# Substitutions in a nanobody against a rhodanese domain

A helical glutamate is the most distinctive residue of this site on a rhodanese domain-containing protein from Actinomycetota, a charged group amid many alanines and aliphatic side chains. A nanobody (VHH) against the site was altered in steps, each compared with the working design, the best so far. All structures and binding effects came from computation, not experiment.

Target sequence: MDHTVHEVTVEELAASREGGVTVLDVRSPQEYAQGHVPGAVNVTLEELLSAPAAAGTDGVHVVCQSGHRSAEAVRALQEAGVTAVSVAGGTSAWIESGRDVEGGEQ

Starting nanobody: ELQLVESGGGLVQAGGSLTVSCAASGFTLDGYATGWSRQAPGKERELVAYIFGRGFIRYEDTVKGRFTISRDNAKNTLYLQMNSLKPEDTAMYYCARSDPGKPGSHYWGQGTQVTVSG

Here is the predicted structure of the unmutated complex.
């Protein structure tokens, strides 16, 4: 089996955030604290991979630093039956697009 | 050694409330994804509610709005408050912890029976 990892752009993420979608940041707690997409919730990649079905039945947007870890996460989520999309270019692309970040731990 | 001990199950009438508890030892709750699953007779075990180590919470759709997962990190205890109980909620309720290094693997408690009559 192979599933195509569904991706969205940072522009699409910004639009979806206005509608209140869940955004999971799968980076380390340290990376998250240094700056993250506003409203994103930190669930490390290792933790998410350990229980992908537990991420729920609603769709999630998954972000990491550059897109690699979030693509891995989305693959696992899709295999577990969870609707999920990866944010292309990750937090780096979000920042490069000129958008704000939040800091601090959650 | 890792242990998960559920308690608080029992018989309750439809429309009633019940809280089940899970005392954890051998690890700290805020370091892991933990939660509740249930298994009714003749059915597969299903996820009910999960809380990830950093506090992200998800519920299965049929319990959303009726059940509340919480934890008390000082007591290392996980709770499931169940309101507006229905006969369909009758099941053995298991406390679970995921294993970050072994996807799909879980540590389970022995379970506590919840029976909803009426």
């Amino acid at each position: 089996m192979d599933h195509t990892v569904h991706e969205v752009t940072v522009e699409e993420l910004a639009a979806s955030r206005e509608g209140g979608v869940t955004v999971l940041d799968v980076r380390s707690p340290q990376e998250y604290a240094q700056g993250h997409v506003p409203g994103a919730v930190n669930v490390t990649l290792e933790e998410l991979l350990s229980a992908p079905a537990a991420a729920g039945t609603d769709g999630v947007h998954v972000v990491c630093q550059s897109g690699h870890r979030s693509a891995e996460a989305v693959r696992a989520l899709q295999e577990a039956g969870v609707t999920a999309v990866s944010v292309a270019g990750g937090t780096s692309a979000w920042i490069e697009s000129g958008r704000d970040v939040e800091g601090g731990e959650q | 050694e890792l242990q998960l001990v559920e308690s608080g199950g029992g018989l309750v009438q439809a429309g009633g409330s019940l809280t089940v508890s899970c005392a954890a030892s051998g690890f700290t709750l805020d370091g892991y994804a933990t939660g509740w699953s249930r298994q009714a007779p003749g059915k597969e075990r299903e996820l009910v509610a999960y809380i990830f180590g950093r506090g992200f919470i998800r519920y299965e759709d049929t319990v959303k709005g009726r059940f509340t997962i919480s934890r008390d990190n000082a007591k290392n205890t996980l709770y499931l408050q169940m309101n507006s109980l229905k006969p369909e909620d009758t099941a053995m309720y298991y406390c679970a912890r995921s294993d970050p290094g072994k996807p799909g693997s879980h540590y389970w408690g022995q379970g506590t029976q919840v029976t909803v009559s009426g």

Residues are numbered sequentially along each chain, not by an antibody scheme. In the starting model, the target's glutamate, E47, accepted hydrogen bonds from the backbone of binder A33 and G53. Binder F52 and F56 covered a neighbouring nonpolar patch.

## 1. G53M

G53M, in CDR2, was predicted to be severely damaging and was discarded. The glycine backbone had bonded to target E47, whereas the methionine variant had no reliable binding pose. A long side chain probably did not fit so close to the glutamate.

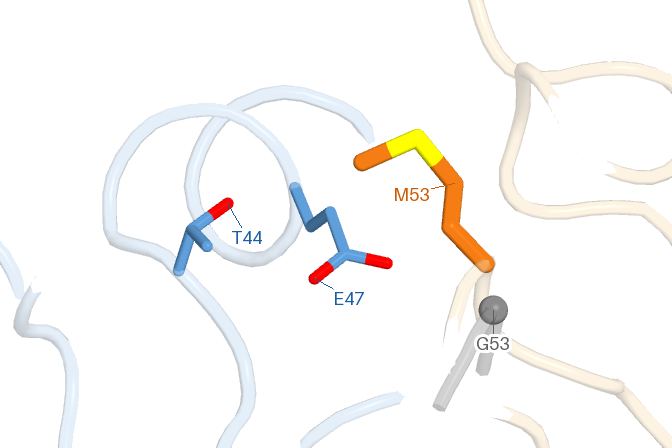
G53M beside target T44 and E47, with the old side chain in gray, the new in orange and target residues in blue. Dashes in these pictures mark polar contacts in a single prediction; the discussion ignores those that don't recur across predictions.

## 2. S98Y

Predicted affinity fell sharply with S98Y, in CDR3, and serine was retained. Its small hydroxyl side chain had hydrogen-bonded to target S50. With tyrosine the nanobody could not be placed reliably, which suggested too little room for a ring.

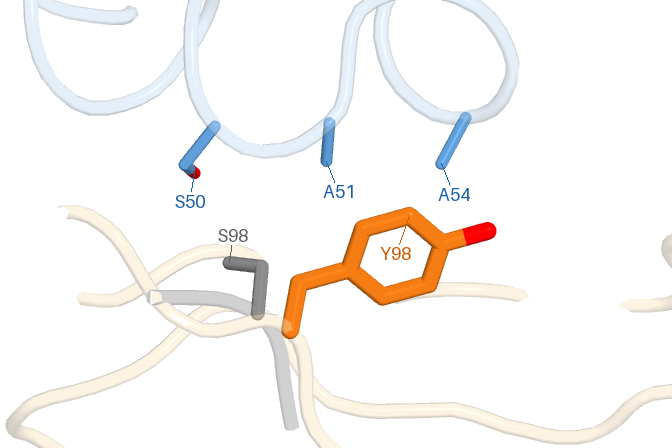
S98Y with target S50, A51 and A54.

## 3. A33S

A33S, in CDR1, underperformed in silico and was dropped. Alanine had rested against target E47 and bonded to it through the backbone, but serine made no stable contact. Binder G53 also lost its bond to E47, and binder S98 its bond to target S50. The added hydroxyl may have unsettled the fit around the glutamate.

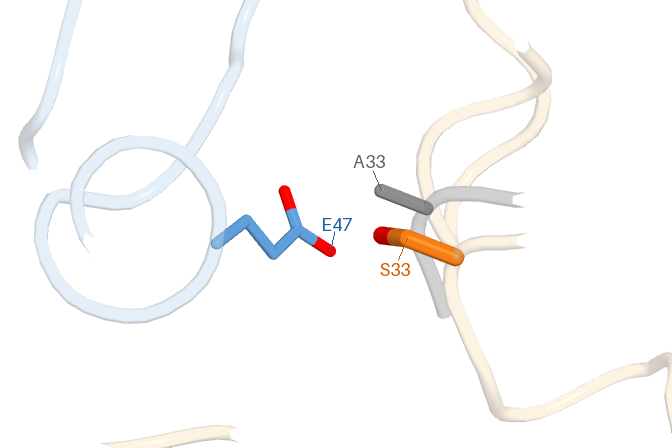
A33S with target E47.

## 4. Y50L+S98L

The predicted effect of Y50L+S98L was negative, so neither was kept. In CDR2, tyrosine had lain against target A54, which leucine only grazed. In CDR3, L98 exchanged the hydrogen bond to target S50 for nonpolar contact with A51. Binder A33 and R54 lost their bonds to target E47 and N42, respectively. The cost could not be divided between the substitutions.

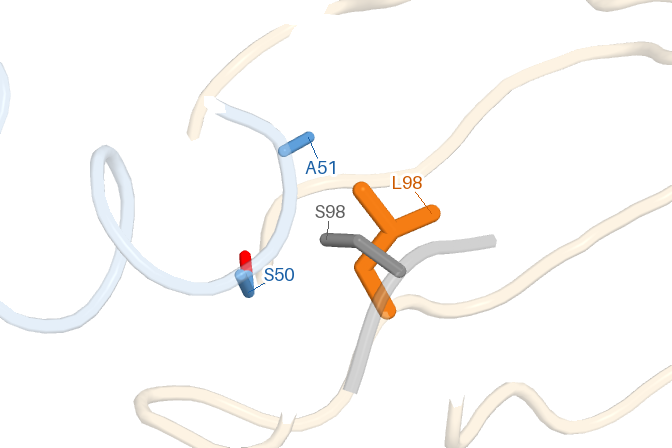
S98L with target S50 and A51.

## 5. G53Y+S98R

G53Y+S98R was predicted to be highly deleterious and was rejected. Small residues bonded to target E47 and S50 gave way to bulky ones, and no dependable complex emerged. Crowding was plausible at either position, given steps 1 and 2.

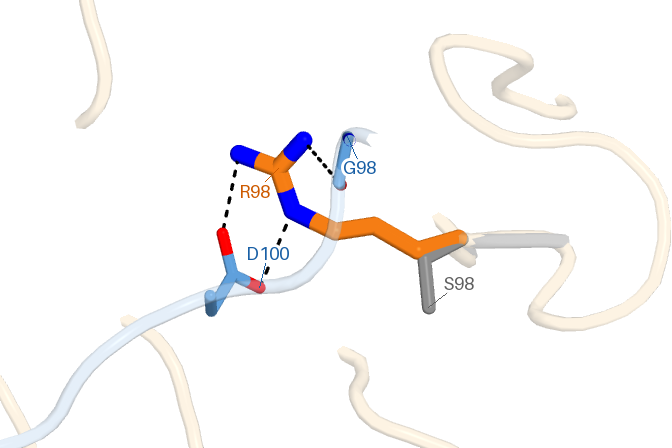
S98R near target G98 and D100, with the earlier binder overlaid on the new pose.

## 6. A33F+I57T+G101E

A33F+I57T+G101E underperformed badly in silico, leaving the working design unchanged. The variant's placement was uncertain. Of the replaced residues, only A33 had held a steady contact, with target E47, so a clash from phenylalanine was a likely but unisolated cause.

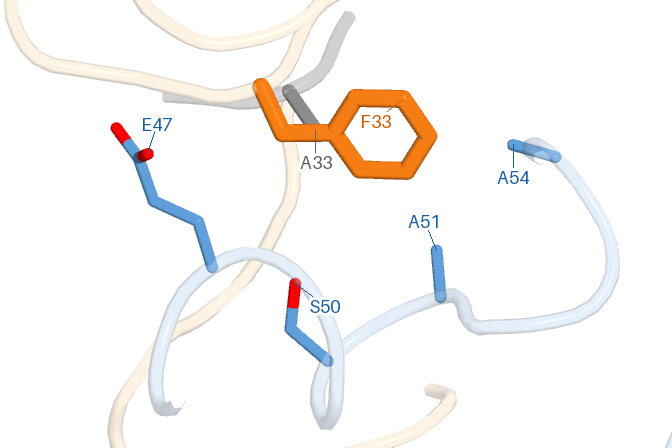
A33F with target E47, S50, A51 and A54.

## 7. F56Y

F56Y, in CDR2, was predicted to be neutral, and phenylalanine stayed. Tyrosine preserved the ring's contacts with target T22, L24, V41 and V43 and added a hydrogen bond to the A55 backbone. Binder R58 moved its bond from target A55 to G56, while binder A33 and D61 lost theirs to target E47 and T57. Gains and losses apparently cancelled.

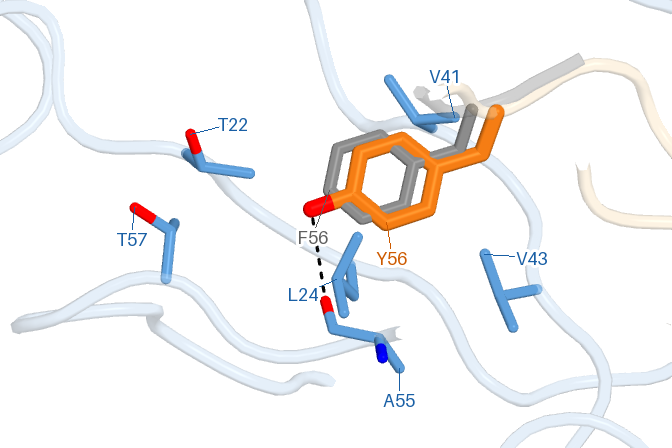
F56Y with target T22, L24, V41, V43 and A55.

## 8. F52W

With F52W, in CDR2, predicted affinity fell steeply, and the substitution was discarded. Phenylalanine had nestled among target V43, E47, L48, A54 and A55. Tryptophan yielded no trustworthy pose, perhaps because its larger ring system overfilled that space.

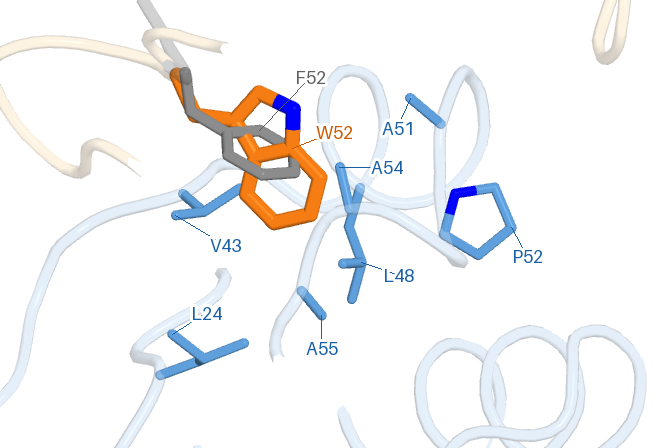
F52W with target V43, L48, A54 and A55.

## 9. A33L+G53P+S98T

A33L+G53P+S98T was predicted to be damaging and was not adopted. Binder T98 kept the hydrogen bond to target S50, but L33 only brushed the target. P53 touched target E47 without bonding to it, as expected of proline, which lacks a backbone NH. Losing the backbone bonds to E47 may have outweighed a new salt bridge to it from binder R54.

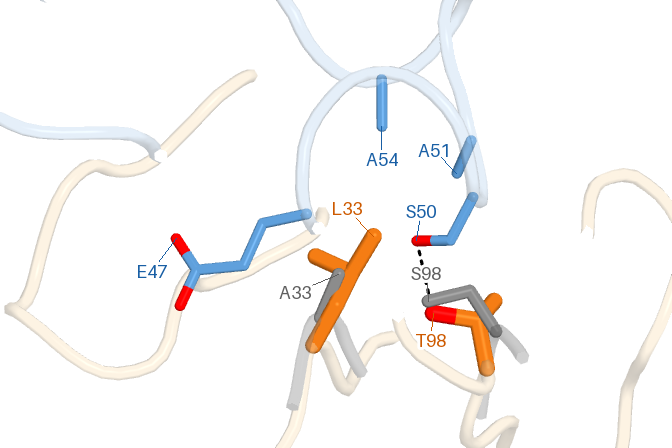
A33L and S98T with target E47, S50, A51 and A54.

## 10. F52I

F52I had a strongly negative predicted effect and was rejected. The ring's contacts around target V43, L48 and A55 gave way to an unresolved binding mode. Since both isoleucine and tryptophan fared poorly, this patch seemed to require phenylalanine's shape as well as its hydrophobicity.

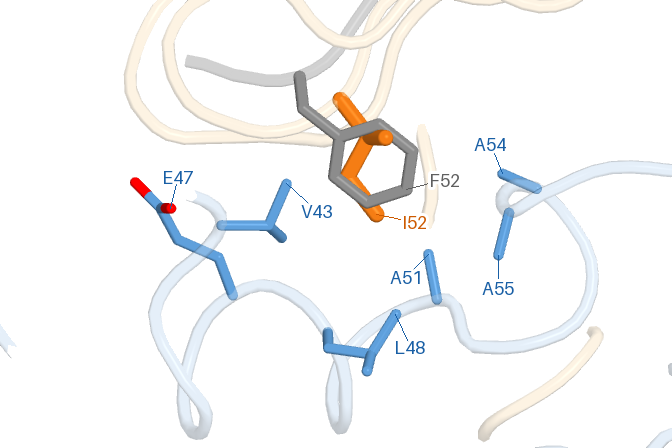
F52I with target V43, E47, L48, A54 and A55.

## 11. T34M+G53S

Predicted affinity rose with T34M+G53S, which became the working design. S53 kept the backbone bond to target E47 and added another from its hydroxyl, a compact donor well suited to a carboxylate. Position 34, in CDR1, made no lasting target contact before or after. Binder Y50 gained contact with target A51, although hydrogen bonds to target S50 and T57 disappeared. Serine offered the more direct explanation, but an indirect contribution from M34 could not be excluded.

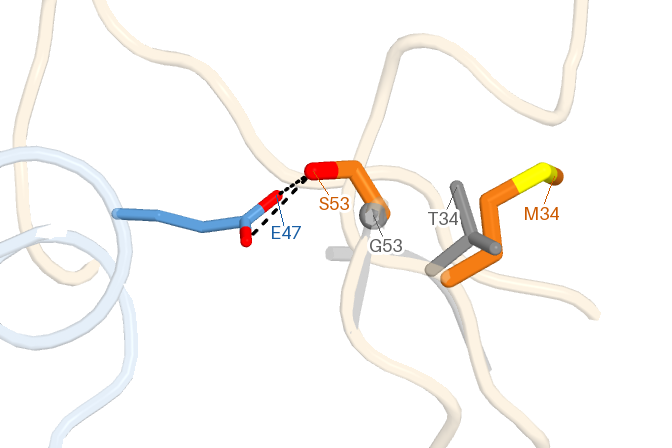
G53S and T34M with target E47.

## 12. R54T

R54T, in CDR2, was predicted to be strongly deleterious, so arginine remained. In the working design it lay against target P29 and N42, hydrogen-bonded to N42 and Q106, and formed a salt bridge with E105. Threonine still bonded to N42 and Q106 but reached neither P29 nor E105, suggesting that length and positive charge mattered.

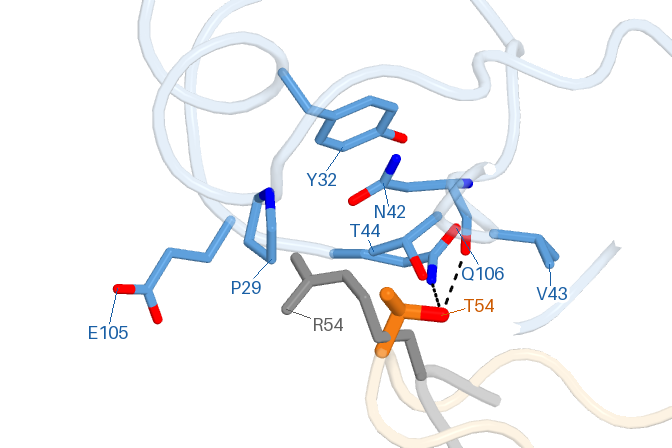
R54T with target P29, N42, E105 and Q106.

## 13. Y32F+A33K+G104N

The predicted effect of Y32F+A33K+G104N was severely negative, and all were dropped. Binder Y32 had skimmed target E47, A33 had bonded to it, and G104 in CDR3 had shared a backbone hydrogen bond with target S50. The variant had no credible pose. Lysine's charge might seem to suit E47, but its bulk may have interfered, as may the other substitutions.

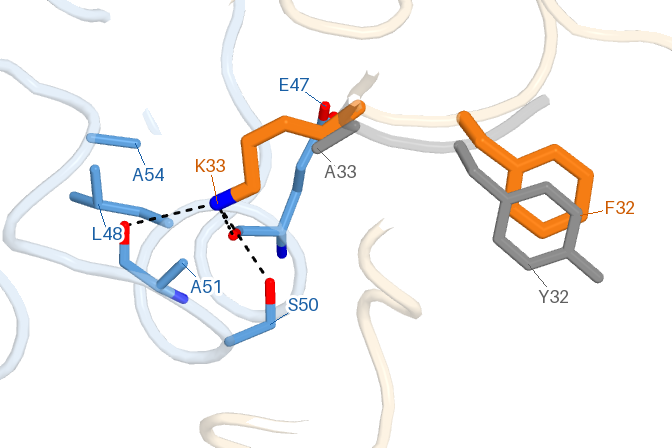
A33K and Y32F with target E47, L48, S50, A51 and A54.

## 14. A33L+S53G+R54S

A33L+S53G+R54S underperformed by a wide margin in silico and was set aside. It altered the residues holding target E47 and removed the arginine that reached P29 and E105. The resulting pose was too uncertain to show which loss mattered most.

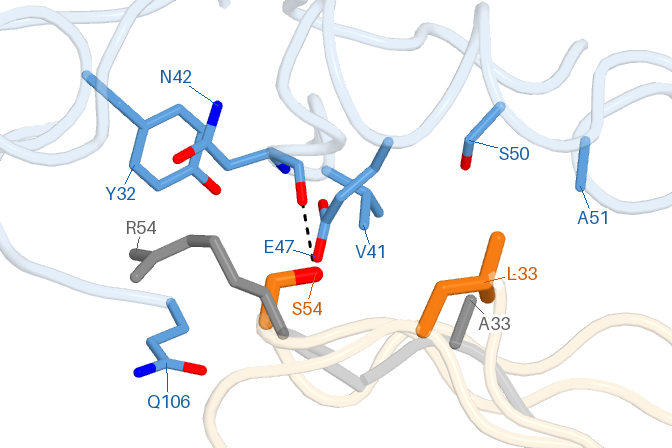
R54S and A33L with target N42, E47, S50 and Q106.

## 15. R58N+G101E+S105H

R58N+G101E+S105H was predicted to be advantageous and was carried forward. In CDR2, asparagine gave up arginine's salt bridge with target D58, stayed against A55, and bonded to the backbone of A54 instead of A55. Binder F56 also gained contact with target A55. Neither E101 nor H105, in CDR3, engaged the target steadily. A short amide may have suited this stretch of backbone, but no substitution was tested alone.

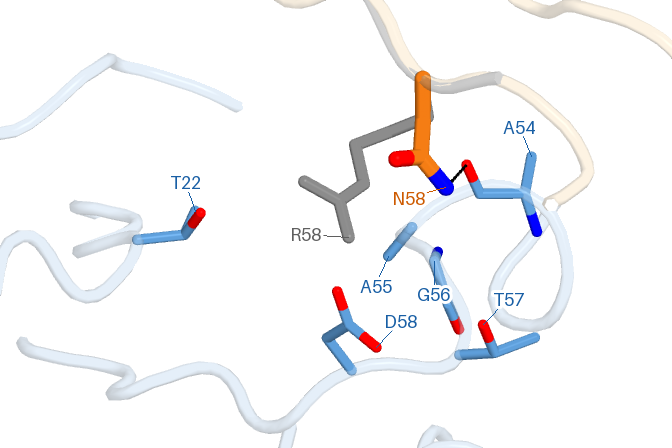
R58N with target A54, A55, G56 and D58.

## 16. H106F

H106F, in CDR3, outperformed the working design in silico and was adopted. Histidine had made only glancing contact with target S50 and A51, whereas phenylalanine settled against A51. Binder L47, in the framework, shifted from target A54 to A53, and binder Y50 and F52 lost contact with target A51 and L48, respectively. The nonpolar ring probably gave the methyl group of A51 a better partner.

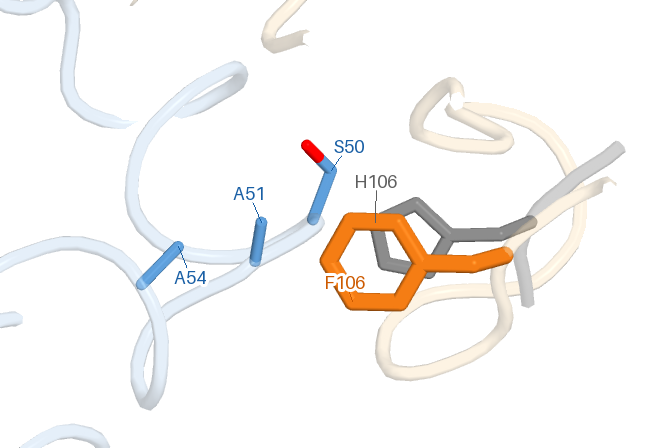
H106F with target S50, A51 and A54.

## 17. S98Y

On the updated working design, S98Y was again predicted to be severely damaging and was discarded. Serine now only grazed target S50 and A51. Tyrosine leaned on A51 while binder F106 lost that contact, consistent with the shortage of space inferred in step 2.

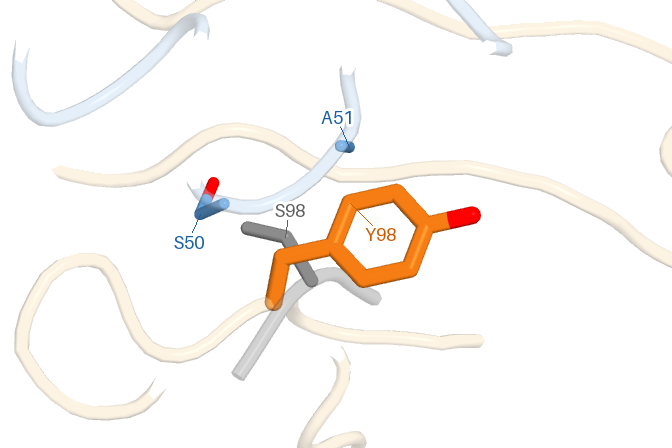
S98Y with target S50 and A51.

## The final design and what the predictions favored

The best design came from step 16 and carried T34M+G53S+R58N+G101E+S105H+H106F. It far outperformed the starting nanobody in silico, and its interface was modelled with confidence.

Final nanobody: ELQLVESGGGLVQAGGSLTVSCAASGFTLDGYAMGWSRQAPGKERELVAYIFSRGFINYEDTVKGRFTISRDNAKNTLYLQMNSLKPEDTAMYYCARSDPEKPGHFYWGQGTQVTVSG

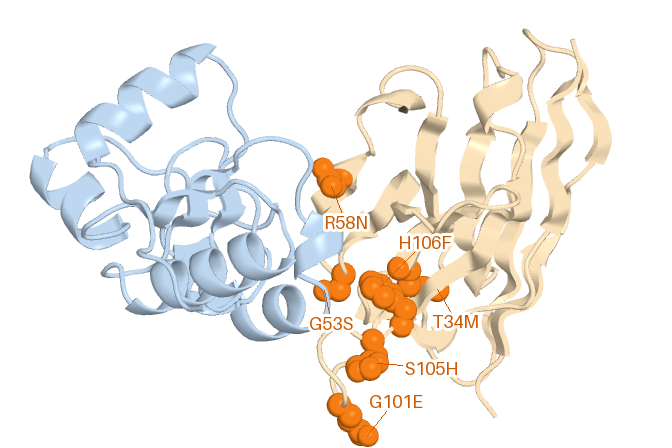
The final complex, with the target in pale blue, the binder in pale orange and side chains that differ from the start as orange spheres.

The predictions favored an interface carried mainly by CDR2, with small residues around target E47. Binder A33 and S53 presented their backbones to the carboxylate, and S53 added a hydroxyl. The nonpolar patch around target V43 and A55 favored phenylalanine at binder position 52 and accepted phenylalanine or tyrosine at 56. The long, cationic binder R54 spanned target P29, N42 and E105. Binder N58 and G104 bonded to the target backbone, and F106 covered target A51. Of the adopted substitutions, only H106F was predicted to be beneficial in isolation, the others having arrived in groups.

The predictions argued against replacing binder A33, resizing F52, shortening R54, or placing bulky side chains at 53 or 98. Overall, they favored a close backbone approach to the glutamate, flanked by aromatic rings sized to the target's nonpolar surfaces.